Nanobody variants against an actinomycete DUF6527 family protein

Target, a DUF6527 family protein from Actinomycetes (possibly one domain of it): MKEFEKIEIVERFPQGDNFKHGVLYYNKVIRMLKYFCPCGKCEQKEALAIADTFDRAQRLWSLEINEGKATVQASVGSGNQCKSHYFIQDNVIL

Starting design, a 118-residue nanobody: QVQLVESGGGLVQAGGSLRLSCVVSGSVSSIYAMGWYRQAPGKQRELVAAINFFGRTSYVDSVKGRFTISKDNAKKTVYLQMNSLKPEDTADYFCNLEEYGSGFDDVWGQGTQVTVSS

Predicted complex (target, then binder):
């Protein structure tokens, strides 16, 4: 996967099959960014705690949305078995 | 596996109060959020109240000022204090848990029925 298709701001995450691959879901109620791992292998989800300023020691990320595209500060190191490590900039996975 | 067990529902007259409890069992990460949702027959499940891992609370407008969500970390329990109940509050109430981190799915309880008679 090279980029996320879109970001959706929600008050409740979609259930079951309504939770789509390639979509970033931001739950602004609990400040959680959730999505399927972009590795293409593990079928597991990441759930990031979103704060105003990223803080690696507290495991907090920041999220900026510009023209419907998401940028996450800083990198994401997955705890899934795939061990993916990437950045998200304007929906692009780097 | 994380499991949620709701309790405290029942039949109450309008204007009355109930306190719902949701007990978390099993292994849970140190960082999670919890919420209460409700579902009336034929309707979709809607948010009632949530508390995130920072302790920030959020409420749907129709319950603000009447309901209070709180958490007891030592007991791994979240509560919903429901005051000034109205017939339109009648629903199944479900507890939800969302873990921050990798590889988690959301968890739901089986629900507890609240019926408010006029």
């Amino acid at each position: 996967m090279k980029e996320f298709e879109k970001i959706e701001i929600v008050e409740r995450f979609p259930q079951g099959d309504n939770f789509k691959h390639g979509v970033l879901y931001y739950n602004k109620v609990i400040r959680m960014l959730k999505y399927f791992c972009p590795c293409g292998k593990c079928e597991q989800k990441e759930a990031l705690a979103i704060a105003d300023t990223f803080d690696r020691a507290q495991r907090l990320w920041s999220l900026e949305i510009n023209e419907g595209k998401a940028t996450v500060q800083a990198s994401v190191g997955s705890g899934n078995q795939c061990k993916s490590h990437y950045f998200i900039q304007d929906n692009v996975i780097l | 596996q994380v499991q949620l067990v709701e309790s405290g529902g029942g039949l109450v007259q309008a204007g009355g109060s109930l306190r719902l409890s949701c007990v978390v069992s099993g292994s849970v990460s140190s960082i999670y959020a919890m919420g209460w949702y409700r579902q009336a027959p034929g309707k979709q499940r809607e948010l009632v109240a949530a508390i995130n891992f920072f302790g920030r609370t959020s409420y749907v407008d129709s319950v603000k000022g009447r309901f209070t969500i709180s958490k007891d970390n030592a007991k791994k329990t979240v509560y919903l204090q429901m005051n000034s109940l109205k017939p339109e509050d009648t629903a199944d109430y479900f507890c939800n848990l969302e873990e921050y981190g990798s590889g988690f799915d959301d968890v739901w309880g089986q629900g507890t029925q609240v019926t408010v008679s006029s």

All structures and binding outcomes here were model predictions rather than measurements. Residues were numbered sequentially along each chain, without an antibody scheme.

The starting design laid CDR3 along a target strand, with binder Gly101 and Gly103 pairing backbone to backbone with target Ala47 and Lys45. Binder Glu98 and Asp105 formed salt bridges with target Lys34 and Lys45, while binder Tyr100 rested on target Met32, Leu48 and Ala49. CDR1 and CDR2 met target Ile30, CDR2 also reached Leu60, and the framework touched target Arg12, Gln15 and Val29.

1. Swapping in p.Gly103Asn gave a much weaker predicted binder. This CDR3 glycine had hydrogen-bonded through its backbone to target Lys45 and Asn80, and the variant had no reliable pose. A side chain may have been awkward where the backbones ran so close.

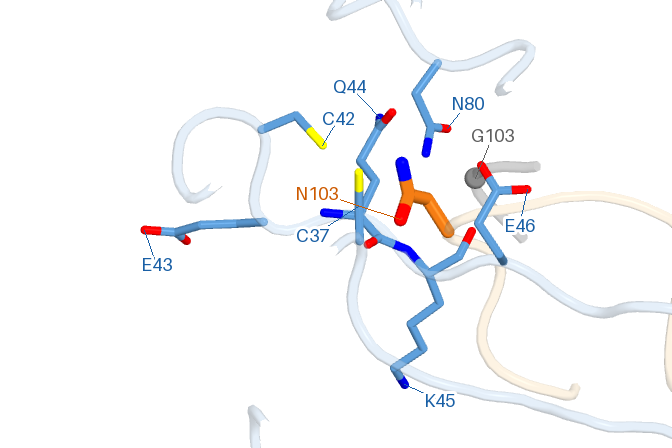
Swap p.Gly103Asn overlaid on the earlier pose near target Gln44, Lys45 and Asn80, with the old residue gray, the new orange and the target blue. The close-ups each come from a single predicted structure, whose polar contacts are dashed; some don't hold up in repeat predictions, and the text doesn't count them.

2. Predicted binding under p.Phe54Arg was severely impaired. In CDR2, Phe54 had leaned on target Leu60; with arginine, the complex could not be modelled confidently. Replacing a hydrophobic contact with a charge was a possible cause in this background.

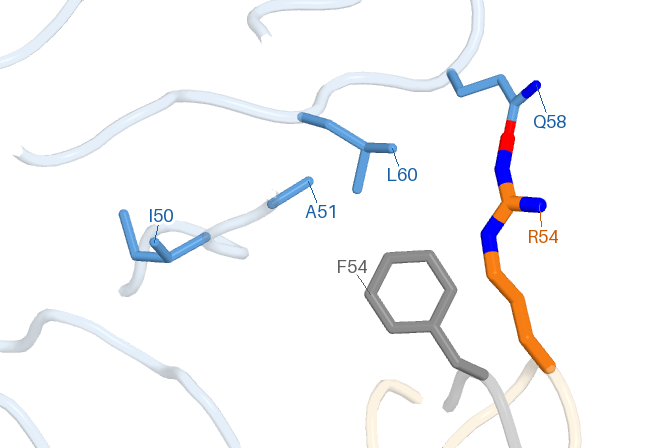
Swap p.Phe54Arg near target Ala51, Gln58 and Leu60.

3. Relative to the best design so far, p.Phe54Arg + p.Gly103Asn was predicted to be highly detrimental. No credible pose replaced the original contacts with target Leu60, Lys45 and Asn80, so neither swap compensated for the other.

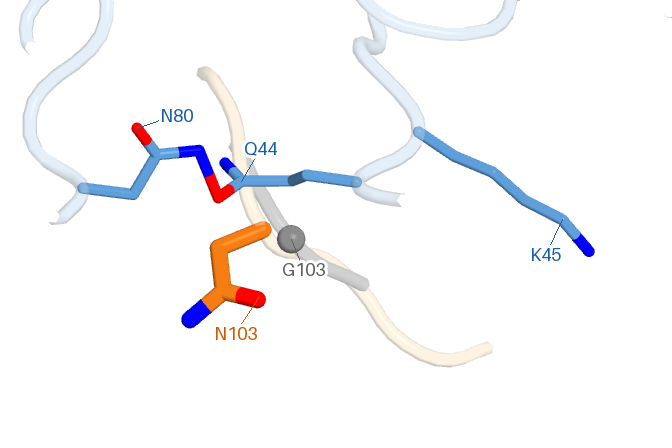
Swap p.Gly103Asn beside target Gln44, Lys45 and Asn80.

4. With p.Gly103Asn + p.Asp106Ser, the binder came out weaker in the prediction. Asn103 kept the backbone pairing with target Lys45 and touched Gln44, but lost the bond to Asn80. In CDR3, Ser106 only grazed target Gln15, which Asp106 had hydrogen-bonded. Binder Tyr32 gained bonds to the backbone of target Ile30 and Arg31, while binder Asn52, Phe53 and Glu98 each lost some packing. Asparagine could therefore fit at 103, though the pair brought no benefit.

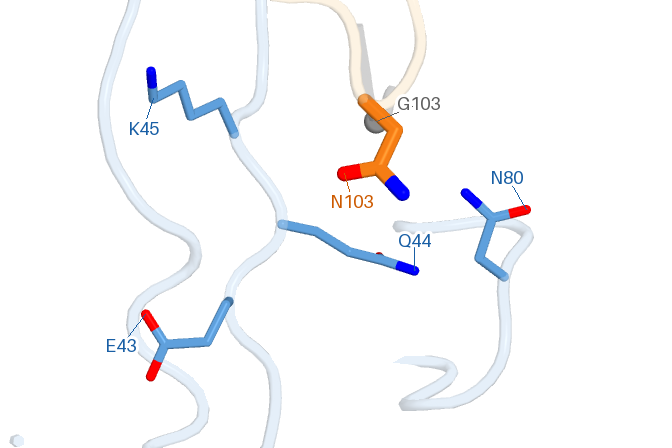
Swap p.Gly103Asn among target Glu43, Gln44, Lys45 and Asn80.

5. Modelled binding under p.Phe53Tyr + p.Ser102Ala fell sharply, and no dependable pose emerged. Phe53 in CDR2 had covered target Ala49 and Leu60, and Ser102 in CDR3 had hydrogen-bonded to target Glu46 and the Gly79 backbone. Adding a hydroxyl at a hydrophobic site or removing one from a polar site could each have been responsible.

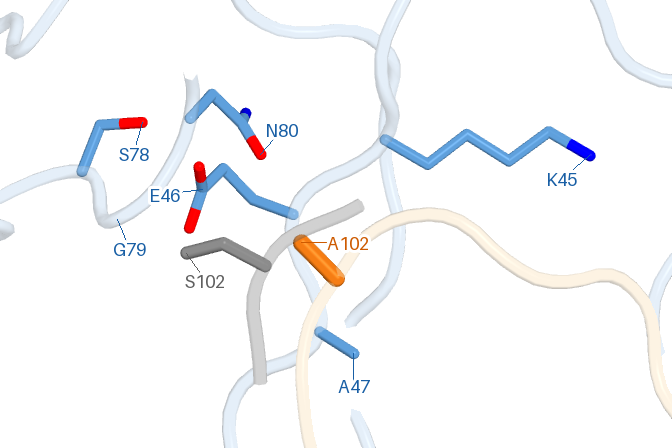
Swap p.Ser102Ala near target Glu46, Gly79 and Asn80.

6. The pair p.Phe53Thr + p.Asp105Glu was predicted to be detrimental. Glu105 preserved the salt bridge to target Lys45, and binder Ser58 picked up target Val29, but Thr53 made no lasting contact. Losing the ring against target Ala49 and Leu60 seemed the likelier cost.

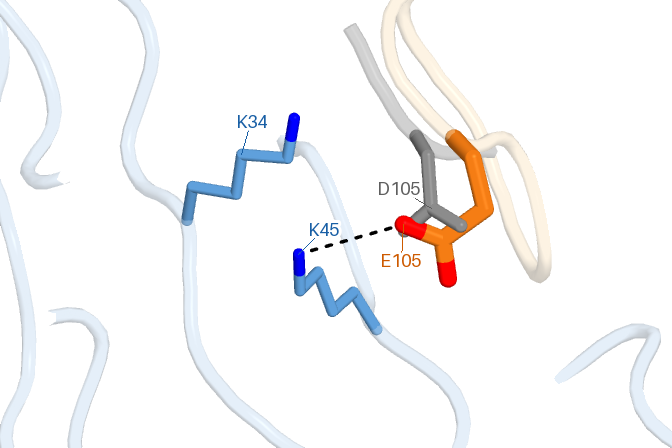
Swap p.Asp105Glu with target Lys34 and Lys45.

7. Introducing p.Tyr100Val + p.Gly101Ser left a far weaker predicted binder, with no trustworthy pose. Tyr100 had bonded to the target Ile30 backbone and spanned Met32, Leu48 and Ala49, a reach valine probably lacked. Serine might also have disturbed the backbone pairing of Gly101 with target Ala47.

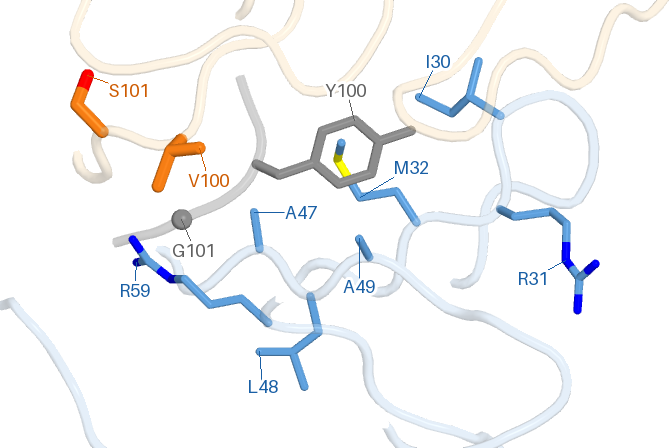
Swaps p.Tyr100Val + p.Gly101Ser near target Ile30, Met32, Ala47, Leu48 and Ala49.

8. Predicted binding under p.Phe54Arg + p.Asp106Ser was improved, and this became the best design so far. Arg54 exchanged packing on target Leu60 for a hydrogen bond to Gln58, while Ser106 only brushed target Gln15. The Tyr32 gains and the packing losses of variant 4 recurred, suggesting that they followed the shared Ser106. Arg54 alone had fared badly, so its effect depended on context; Ser106 was never tested alone.

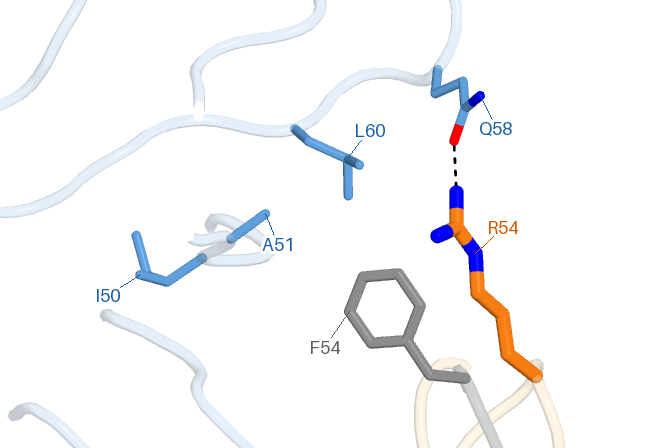
Swap p.Phe54Arg with target Ile50, Ala51, Gln58 and Leu60.

9. Against that design, p.Asn52Asp + p.Gly103Asn was predicted to be strongly detrimental and could not be placed with confidence. Asn52 in CDR2 had no stable contact to lose, whereas Gly103 had bonded to target Lys45 and Asn80. Earlier results made Asn103 the more plausible cause.

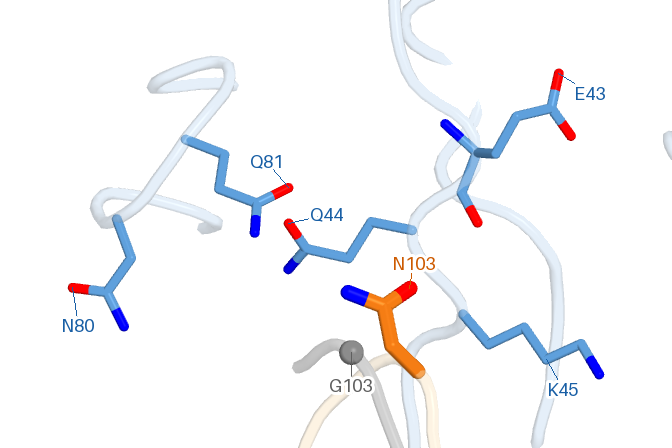
Swap p.Gly103Asn near target Gln44, Lys45, Asn80 and Gln81.

10. Swapping in p.Tyr32Pro produced a stronger predicted binder, which was carried forward. In CDR1, Tyr32 had bonded to the backbone of target Ile30 and Arg31 and packed against them, Met32 and Ala49. Pro32 held no persistent contact, and binder Gly103 lost its bond to target Asn80. However, binder Asn52 returned to target Ile30, and binder Phe53 settled on target Ala49 and Leu60. The smaller, rigid residue may have let CDR2 seat better.

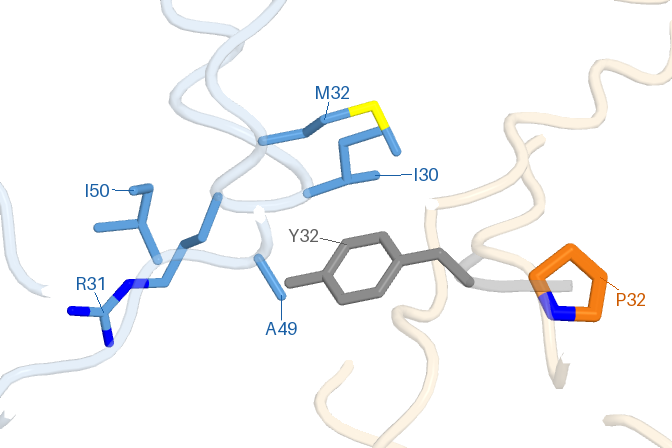
Swap p.Tyr32Pro beside target Ile30, Arg31, Met32 and Ala49.

11. Modelled binding under p.Asn52Asp + p.Ser58Asn was improved, giving a new best design so far. Asp52 stayed on target Ile30 and added a salt bridge to Arg31. Asn58, also in CDR2, kept serine's bond to the target Val29 backbone and added packing there. Binder Phe53 gained contact with target Arg31, although binder Arg54 now lay near that like charge. The acid plausibly eased a crowd of positive charges, but neither swap was isolated.

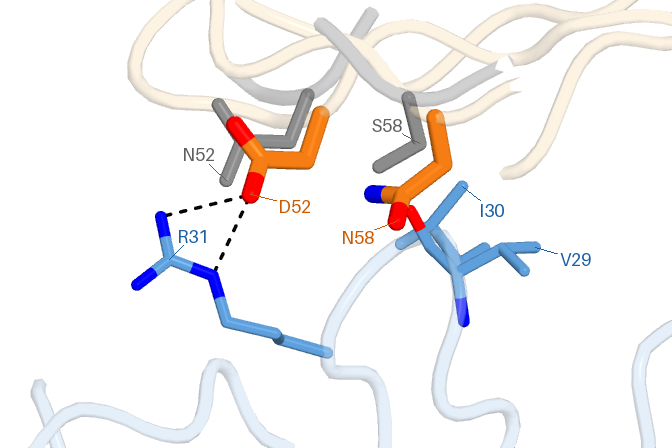
Swaps p.Asn52Asp + p.Ser58Asn with target Val29, Ile30 and Arg31.

12. Relative to that design, p.Glu98Asn + p.Tyr100Ile was predicted to be very detrimental, leaving no reliable pose. Glu98 had paired with target Lys34 and packed against Phe13, Ile30 and Met32. The swaps removed both its charge and the ring and hydroxyl of Tyr100, so their costs could not be separated.

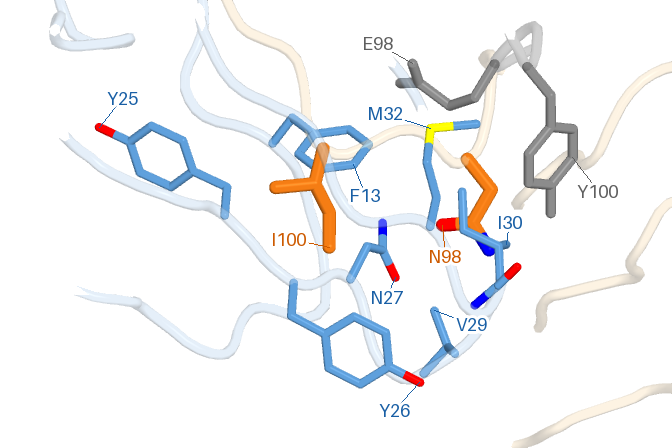
Swaps p.Glu98Asn + p.Tyr100Ile overlaid on the earlier pose near target Phe13, Ile30 and Met32.

13. With p.Asn58Glu + p.Phe104Trp, the binder ended up much weaker in the model. Glu58 still touched target Val29 but, lacking a side-chain donor, lost the hydrogen bond. In CDR3, Phe104 had bonded through its backbone to target Lys34, which Trp104 scarcely reached. Binder Asp52 also lost target Ile30 and Arg31, and binder Phe53 lost Arg31, suggesting that CDR2 had shifted.

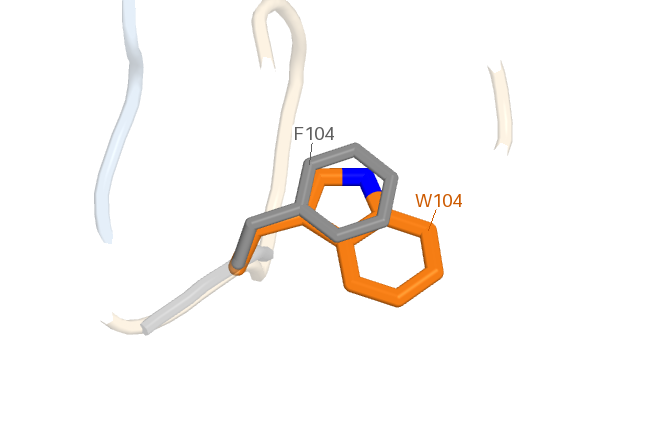
Swap p.Phe104Trp, with no target residue near enough to draw.

14. Predicted binding under p.Asp52Glu + p.Arg54Tyr was impaired. Glu52 retained the packing on target Ile30 and the salt bridge to Arg31. Tyr54 removed a like charge near Arg31 but found no steady partner, and binder Phe53 slipped off that arginine. These contacts did not fully explain the decline.

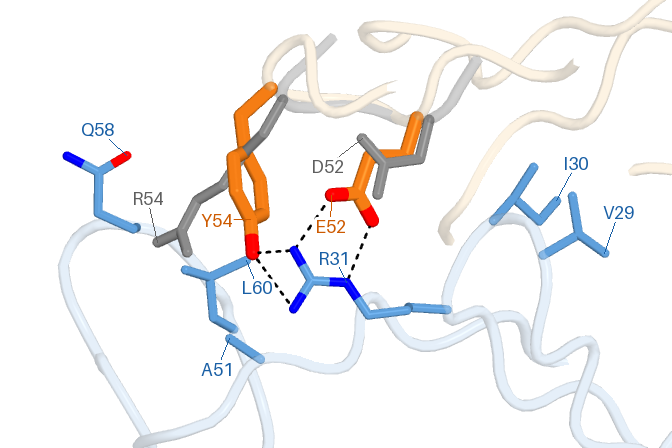
Swaps p.Asp52Glu + p.Arg54Tyr near target Ile30, Arg31, Gln58 and Leu60.

15. The pair p.Asn58Ser + p.Glu99Tyr was predicted to be severely detrimental, with no convincing pose. Asn58 had bonded to and packed on target Val29, while Glu99 in CDR3 had only skimmed target Met32 and Ala47. Serine had served at 58 before, so suspicion fell on the bulky tyrosine, though the contacts gave no clear reason.

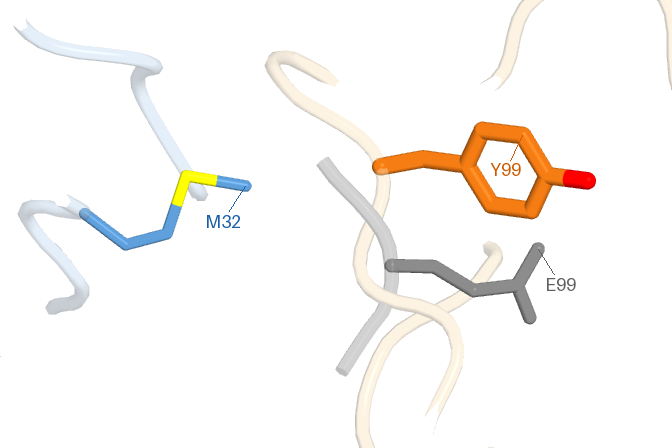
Swap p.Glu99Tyr beside target Met32.

16. Swapping in p.Asn58Leu gave a far weaker predicted binder. Leucine still packed on target Val29 but could not hydrogen-bond to its backbone, and binder Phe53 lost target Arg31. With size roughly unchanged, the missing polar group was the likely cause, consistent with Glu58.

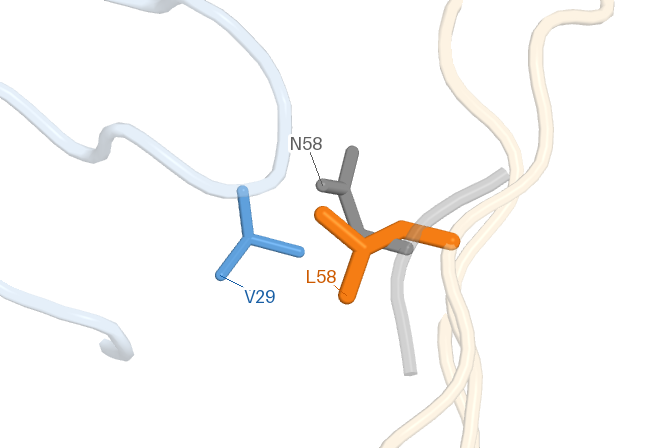
Swap p.Asn58Leu beside target Val29.

The best design overall was variant 11, carrying p.Tyr32Pro + p.Asn52Asp + p.Phe54Arg + p.Ser58Asn + p.Asp106Ser. It had a confidently modelled interface and was predicted to bind far better than the start.

Final sequence: QVQLVESGGGLVQAGGSLRLSCVVSGSVSSIPAMGWYRQAPGKQRELVAAIDFRGRTNYVDSVKGRFTISKDNAKKTVYLQMNSLKPEDTADYFCNLEEYGSGFDSVWGQGTQVTVSS

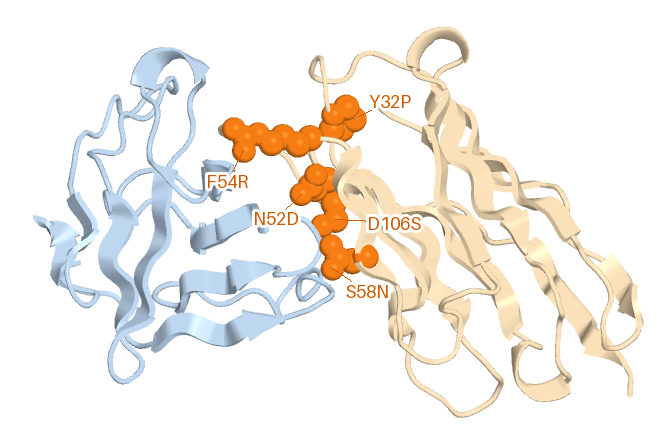
The whole final complex, with the target pale blue, the binder pale orange and side chains differing from the start as orange spheres.

The predictions favored a binder that paired CDR3 with the target strand from Lys45 to Ala47, keeping glycines at binder positions 101 and 103 and Ser102 against target Glu46. They favored acids at binder 98, 105 and 52, facing target Lys34, Lys45 and Arg31. Binder Tyr100 and Phe53 supplied aromatic cover for target Met32, Leu48, Ala49 and Leu60, and binder 58 appeared to need a hydrogen-bond donor for the target Val29 backbone. Proline was preferred to tyrosine at binder 32, and Arg54 was favored only alongside Ser106.

The clearest swaps to avoid were Leu58, Asn103, and Arg54 on its own. Smaller residues at binder 53 or 100, loss of the acid at 98, and bulkier rings at 53, 99 or 104 also appeared in disfavored variants, but only in pairs, which left their individual effects uncertain.